The target is human Neuralized-like protein 4 (NEURL4).

Target sequence: TLEFLENHGKNILLSNGNRTATRVASYNQGIVVINQPLVPQLLVQVRIDFLNRQWTSSLVLGVITCAPERLNFPASACALKRAAWLLRGRGVFHNGLKICEKFGPNLDTCPEGTILGLRLDSSGGLHLHVNGVDQGVAVPDVPQPCHALVDLYGQCEQVTIVNP

Starting binder: SDALRLFFEARRIIQEGGDPEEALKKAKEAFELFIKEGNLEFAAFTAVVIVELLKKLGKDPEEIKKWIEIAIELAEKAGNKLLVRIARKLEKE

Computed backbone of the complex, before any changes:
């Protein structure tokens, strides 16, 4: 069963059998990680449940390739300087460096109810799904094992893991 | 769950500038359900939201004090240091 790991950002409160993550303070310290590594044919999906419009930036979505159970998370995912591949706004980032200016939709404008998905293809390519629609390969060759990561940043105050 | 749904409804009303009395009603309903479910962490956090609503509405200071104490007690019972810090900050404000 997919759940968020107990090791998470300091401002996160887990609920709903650890399938729902809520950021209960501030605008950051909201990193959560899915408990199982991505494998071919596994689609990890989260629904945006609640947004706070006072902030201008929103969630960051991606993967980490190091073991997440004991990792010390920074205040935001964009400060991860190793083992991270992130989707933020329209950009793709690797270890804090933007490697693609525009990929898929702008995550900062996704409304409540949006379902965002991550999966690996047979070649190790990382795909983003938006409301069931494959947006293509964001990262062509992600090292495995890797875990899906969500940073409930800024606007994003709650997400829930949903089944495909 | 119904508790989480009511909690979200209250938070949305607050965020959209809706009727704080309606938000308070929904928050209190969510609180009771979180208690019934044994979800002490969300009960404590919902109590924090209730305090903020009561202050916004200019309600009786004794009622506000009661809810602050409830939030602290539940956060301590849950063993959640973040929630204890948040709830105790309400005493200072």
């Amino acid at each position: 069963t997919l759940e968020f790991l107990e090791n998470h950002g300091k401002n996160i409160l887990l609920s709903n059998g650890n399938r729902t993550a809520t950021r209960v303070a501030s605008y950051n310290q909201g990193i959560v990680v899915i408990n199982q590594p991505l494998v071919p044919q596994l689609l990890v999906q989260v629904r945006i449940d609640f947004l706070n419009r006072q902030w201008t930036s929103s969630l960051v979505l991606g993967v980490i390739t190091c073991a997440p159970e004991r990792l010390n998370f920074p205040a935001s995912a964009c400060a991860l300087k190793r083992a991270a591949w992130l989707l933020r706004g329209r950009g793709v980032f690797h270890n804090g460096l933007k490697i693609c200016e525009k990929f898929g939709p702008n995550l900062d404008t996704c409304p409540e109810g949006t379902i965002l998905g991550l999966r690996l293809d047979s070649s190790g390519g990382l795909h983003l799904h938006v409301n069931g629609v494959d947006q293509g390969v964001a990262v062509p060759d992600v090292p495995q094992p890797c875990h899906a990561l969500v940073d409930l940043y800024g606007q994003c105050e709650q997400v829930t893991i949903v089944n495909p | 769950s119904d508790a989480l749904r009511l909690f979200f409804e209250a938070r949305r009303i607050i965020q959209e500038g809706g009727d704080p009395e309606e938000a308070l009603k929904k928050a209190k309903e969510a609180f009771e359900l979180f208690i019934k479910e044994g979800n002490l962490e969300f009960a404590a956090f919902t109590a924090v939201v209730i305090v903020e609503l009561l202050k916004k509405l200019g309600k009786d200071p004794e009622e506000i004090k009661k809810w602050i104490e409830i939030a602290i007690e539940l956060a301590e019972k849950a063993g959640n240091k973040l929630l204890v810090r948040i709830a105790r900050k309400l005493e200072k404000e």

All structures here, and all verdicts on whether an edit helps, harms or preserves binding, are computed rather than measured.

## Variant 1

What do the binder edits Ala3Arg, Gln15Glu and Lys89Glu do together? Gln15, in helix 1, rests against target Phe50 and Asn52 and hydrogen-bonds to the backbone of target Leu51. Ala3 (helix 1) and Lys89 (helix 5) have no lasting target contact.

The variant is predicted to bind worse than the starting design, which remains the incumbent, or best design so far. It cannot be placed reliably on the target, so the cause is unclear.

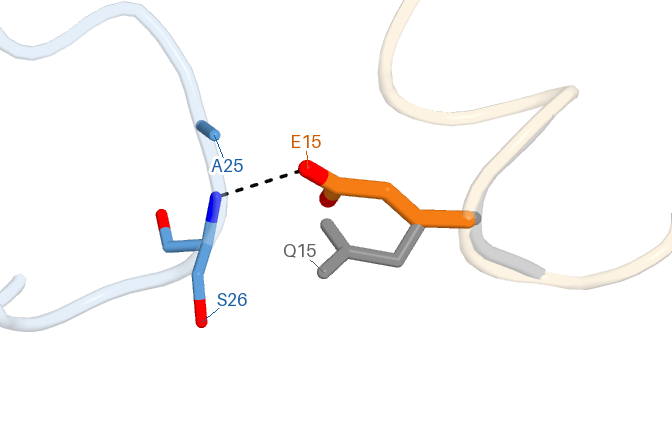
Gln15Glu near target Ala25 and Ser26 (blue), with the old side chain gray, the new one orange and the old binder laid onto the new pose. The close-ups each come from a single predicted structure, whose polar contacts are dashed; the text goes by what most predictions agree on, which may be fewer bonds.

## Variant 2

What if Gln15Glu, which replaces the amide beside target Phe50, comes with Val49Leu? Val49, in helix 3, makes no steady contact.

Predicted binding is about the same, and the incumbent stays. Leu49 remains unengaged, but the binder shifts, and Glu15 hydrogen-bonds to the backbone of target Ser26. Binder Phe7 meets target Val24, while binder Arg11 loses its salt bridge to target Glu157. Such gains and losses may cancel.

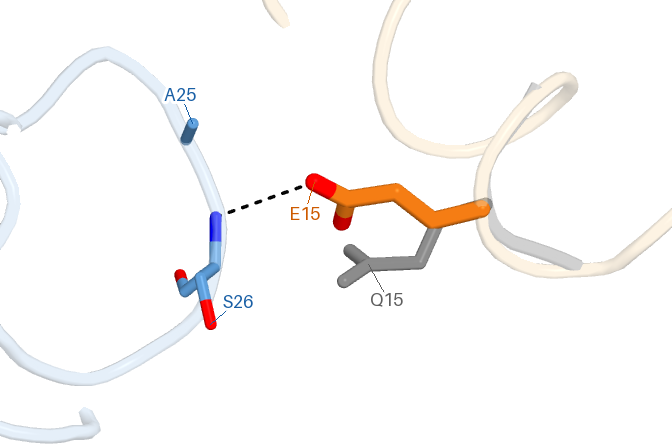
Gln15Glu near target Ala25 and Ser26, with the old binder superimposed on the new pose.

## Variant 3

How does Gln15Glu fare with Phe7Leu? In the incumbent, Gln15 touches target Phe50, Leu51 and Asn52, whereas Phe7, also in helix 1, has no consistent partner.

A weaker binder is expected, and the edits are dropped. No trustworthy pose emerges to explain why.

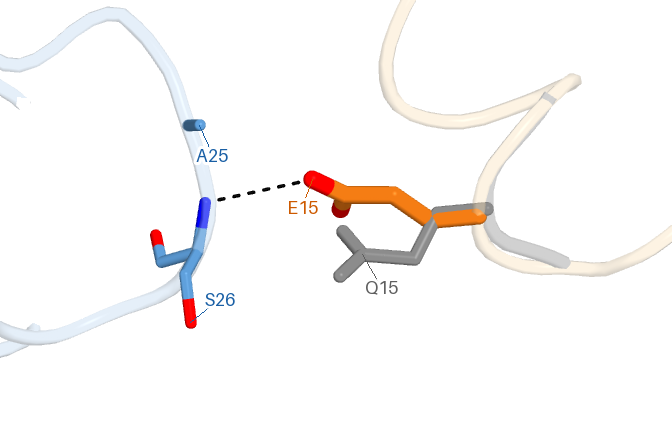
Gln15Glu and target Ala25 and Ser26, with the old binder overlaid on the new pose.

## Variant 4

What happens when Gln15Glu is joined by Val49Phe and Glu52Asp? Unlike Gln15, neither of these helix 3 residues steadily touches the target.

The variant is predicted to bind about as well as the incumbent and is set aside. It adopts a different pose, with Glu15 again bonding to the backbone of target Ser26. Binder Phe49 and Asp52 find no stable partners.

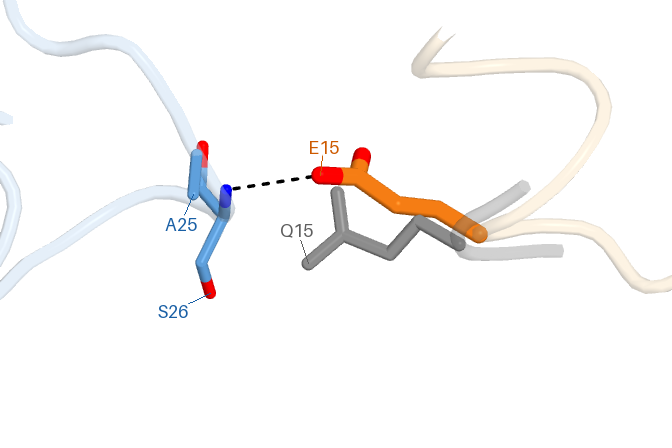
Gln15Glu beside target Ala25 and Ser26, with the old binder aligned to the new pose.

## Variant 5

What about Gln15Glu with Phe45Tyr? Gln15 lies against target Phe50 and Asn52, and Phe45, in helix 3, against target Val24.

This pair is predicted to bind better and becomes the incumbent. Tyr45 reaches target Leu13 as well as Val24. In a shifted pose, binder Glu15 and Arg11 hydrogen-bond to the backbones of target Ser26 and Val24, respectively, though Arg11 loses its salt bridge. Earlier Gln15Glu variants brought no gain, which suggests a role for tyrosine without isolating it.

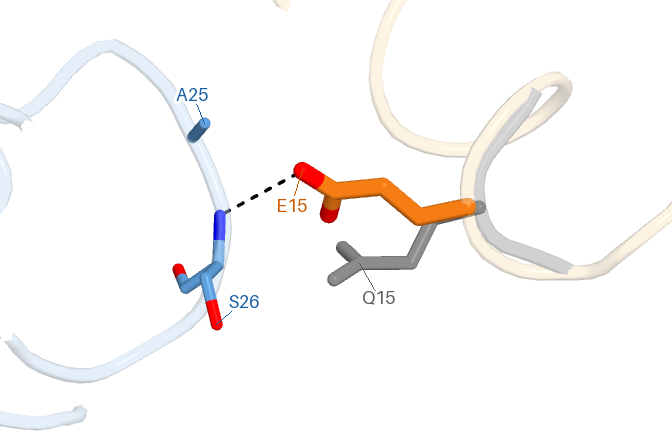
Gln15Glu with target Ala25 and Ser26, the old binder laid over the new pose.

## Variant 6

Does reversing a charge with Glu16Arg matter? Glu16, in helix 1, only grazes target Gln54.

Expected binding hardly moves, so the incumbent stands. Arg16 hydrogen-bonds to Gln54, but at the rim of an interface such a bond may merely replace one to water.

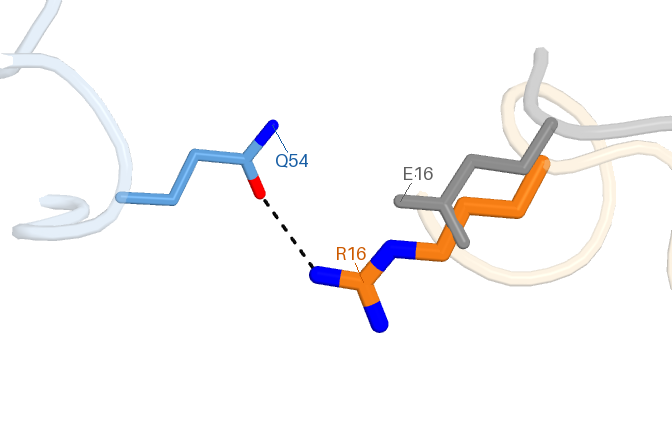
Glu16Arg beside target Gln54.

## Variant 7

What does Tyr45Leu do? The tyrosine ring covers target Leu13 and Val24.

The variant is predicted to bind far worse and is discarded. With no dependable pose, its contacts are unknown. Leucine is hydrophobic but shorter and branched, so this patch probably needs the reach and flat face of an aromatic ring.

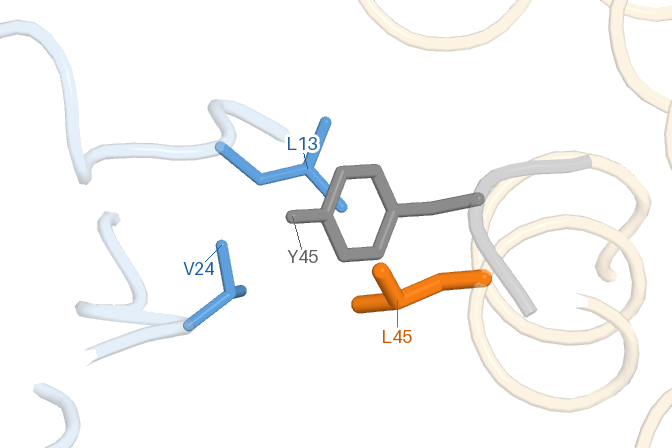
Tyr45Leu with target Leu13 and Val24.

## Variant 8

How do Leu82Trp and Ile86Leu, both in helix 5, affect binding? Leu82 brushes target His8, and Ile86 has no steady contact.

The result is expected to be a stronger binder and takes over as incumbent. Trp82 settles against target Leu13, while Leu86 remains unengaged. The large indole plausibly buries more of the hydrophobic patch, although neither edit is tested alone.

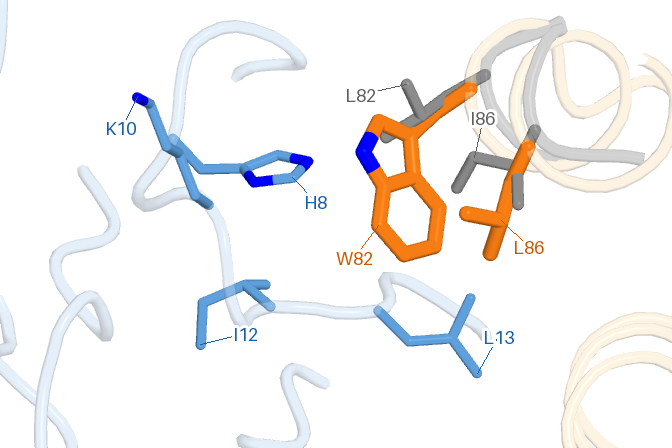
Leu82Trp and Ile86Leu with target His8, Lys10, Ile12 and Leu13.

## Variant 9

What follows from Tyr45Phe, which removes only the hydroxyl from the ring lying on target Leu13 and Val24?

This variant is predicted to bind worse, so tyrosine stays. Phe45 touches the same residues, leaving the difference unexplained by contacts. The hydroxyl evidently helps, perhaps by orienting the ring or suiting a partly exposed edge.

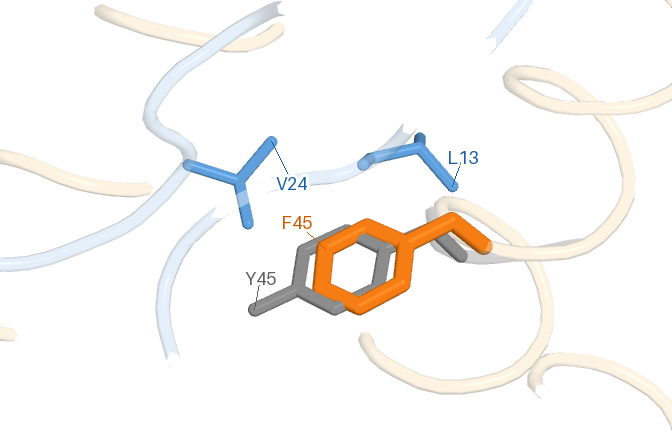
Tyr45Phe with target Leu13 and Val24.

## Variant 10

What is the effect of Glu41Asn? Glu41, in helix 3, leans on target Ser15.

Binding is predicted to be much the same, and the edit is not kept. Asn41 holds the Ser15 contact, with small packing changes elsewhere, so the negative charge seems dispensable.

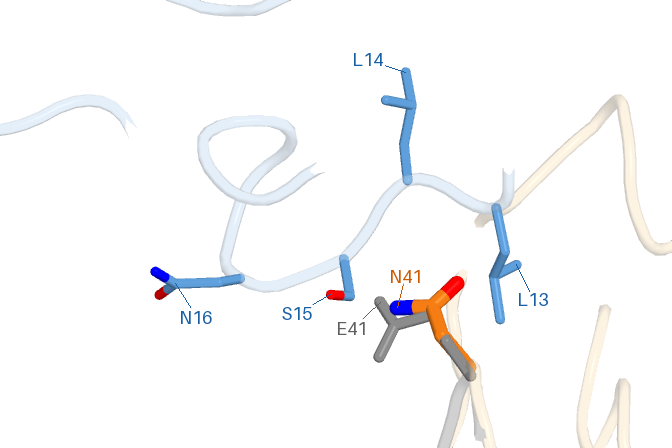
Glu41Asn with target Leu13, Leu14, Ser15 and Asn16.

## Variant 11

What do Leu4Phe and Glu16Arg do together in helix 1? Leu4 just reaches target Phe50 and Gln158, and Glu16 skims target Gln54.

The variant is predicted to bind far better and becomes the incumbent. Phe4 packs against Phe50 and Gln158, whereas Arg16 still only skims Gln54. Binder Phe42 gains contact with target Ser15, while binder Phe7 and Glu15 let go of target Val24 and Ser26. Since Glu16Arg alone changed little in variant 6, Phe4 is the likelier cause, perhaps filling space that leucine leaves open.

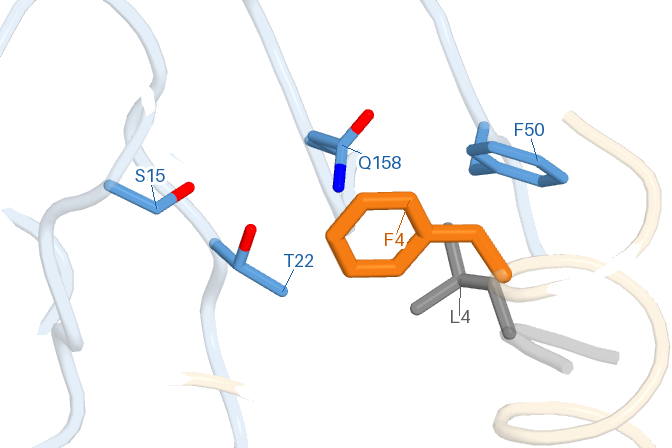
Leu4Phe with target Ser15, Thr22, Phe50 and Gln158.

## Variant 12

How do Arg11Gln and Glu41Leu fare? Arg11, in helix 1, forms a salt bridge with target Glu157, lies along target Val24 and Ala25, and hydrogen-bonds to the backbones of target Arg23 and Ser26, close to Arg23's positive charge. Binder Glu41 touches target Ser15.

A far weaker binder is expected, and the incumbent holds. Gln11 makes only a hydrogen bond to the Val24 backbone. Leu41 moves onto target Leu13, which binder Leu83 no longer touches. Losing arginine's charge and hydrogen-bond network is a likely cause, but Leu41 may share the blame.

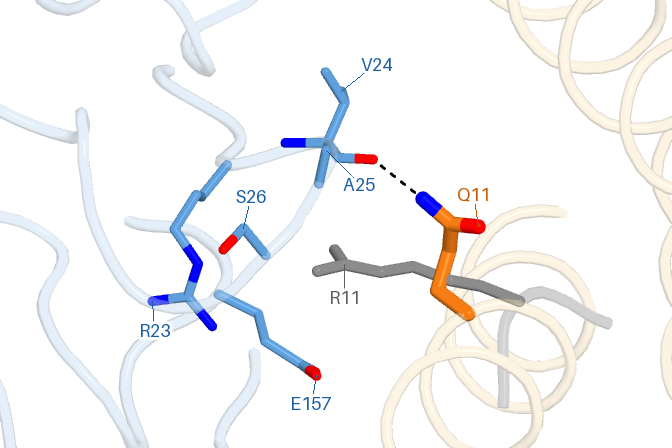
Arg11Gln with target Arg23, Val24, Ala25, Ser26 and Glu157.

## Variant 13

What comes of combining Tyr45Phe, Leu83Ile and Arg85Glu? Tyr45 covers target Leu13 and Val24. In helix 5, Leu83 also touches Leu13, and Arg85 has no lasting contact.

The combination is predicted to bind worse and is dropped. Phe45 and Ile83 keep the same partners, Glu85 has none, and binder Glu15 comes near the like-charged target Glu157. Given variant 9, the missing hydroxyl could be enough to account for the loss.

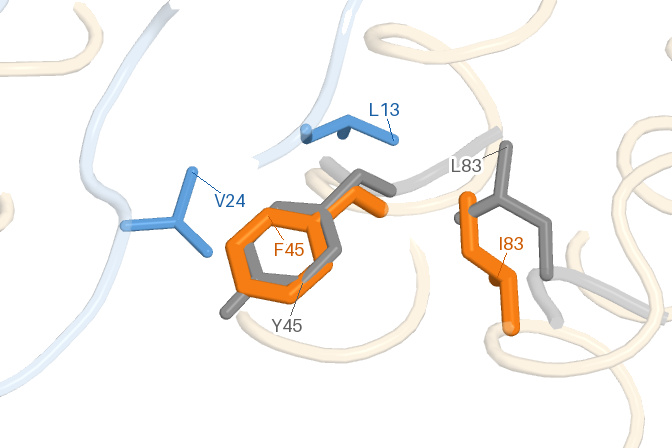
Tyr45Phe and Leu83Ile with target Leu13 and Val24.

## Variant 14

What about Arg5Ala, Phe7Tyr and Arg16Asn, all in helix 1? Arg5 and Arg16 lightly touch target Phe50 and Gln54, respectively, and Phe7 has no steady partner.

This is expected to be a weaker binder, so the incumbent remains. Ala5 and Asn16 keep those faint contacts, and Tyr7 grazes target Val24. Binder Phe8 leaves target Thr22, and binder Glu15 approaches target Glu157. Removing two positive charges may worsen that repulsion, but no edit can be singled out.

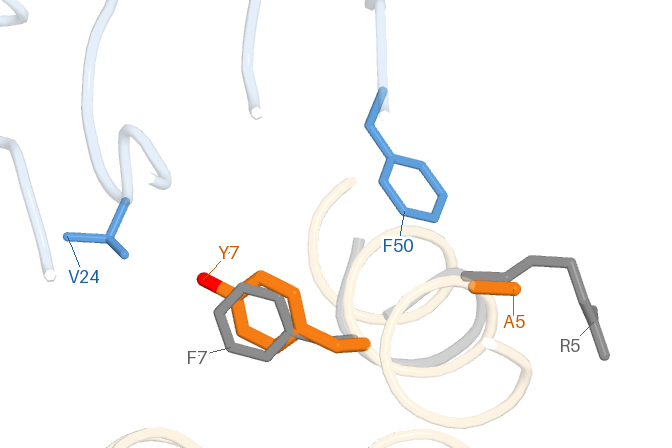
Arg5Ala and Phe7Tyr with target Val24 and Phe50.

## What this target wants

The best design is variant 11, predicted to bind far better than the start. It carries Leu4Phe, Gln15Glu, Glu16Arg, Phe45Tyr, Leu82Trp and Ile86Leu.

Final binder: SDAFRLFFEARRIIERGGDPEEALKKAKEAFELFIKEGNLEFAAYTAVVIVELLKKLGKDPEEIKKWIEIAIELAEKAGNKWLVRLARKLEKE

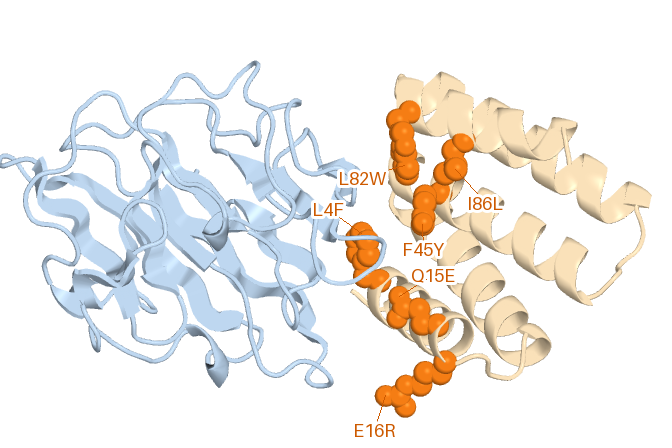
The final complex, with the target pale blue, the binder pale orange and side chains that differ from the start as orange spheres.

The predictions favor a binder that covers two hydrophobic patches with large side chains. Around target Phe50, they favor aromatic rings at binder positions 4 and 8. Around target Leu13 and Val24, they favor tyrosine at binder position 45, supported by Phe42, Leu83 and probably the bulk of Trp82. Binder Arg11 and Arg12 pair with target Glu157, and Arg11 also grips the target backbone, so long, positive side chains appear to suit both positions. The case for Phe8, Arg12 and Phe42 rests on modelled contacts alone, since none is edited.

Binder positions 16 and 41 tolerate the polar replacements tried singly. The predictions argue against leucine or even phenylalanine at position 45 and, less certainly, against stripping arginines from helix 1, especially Arg11.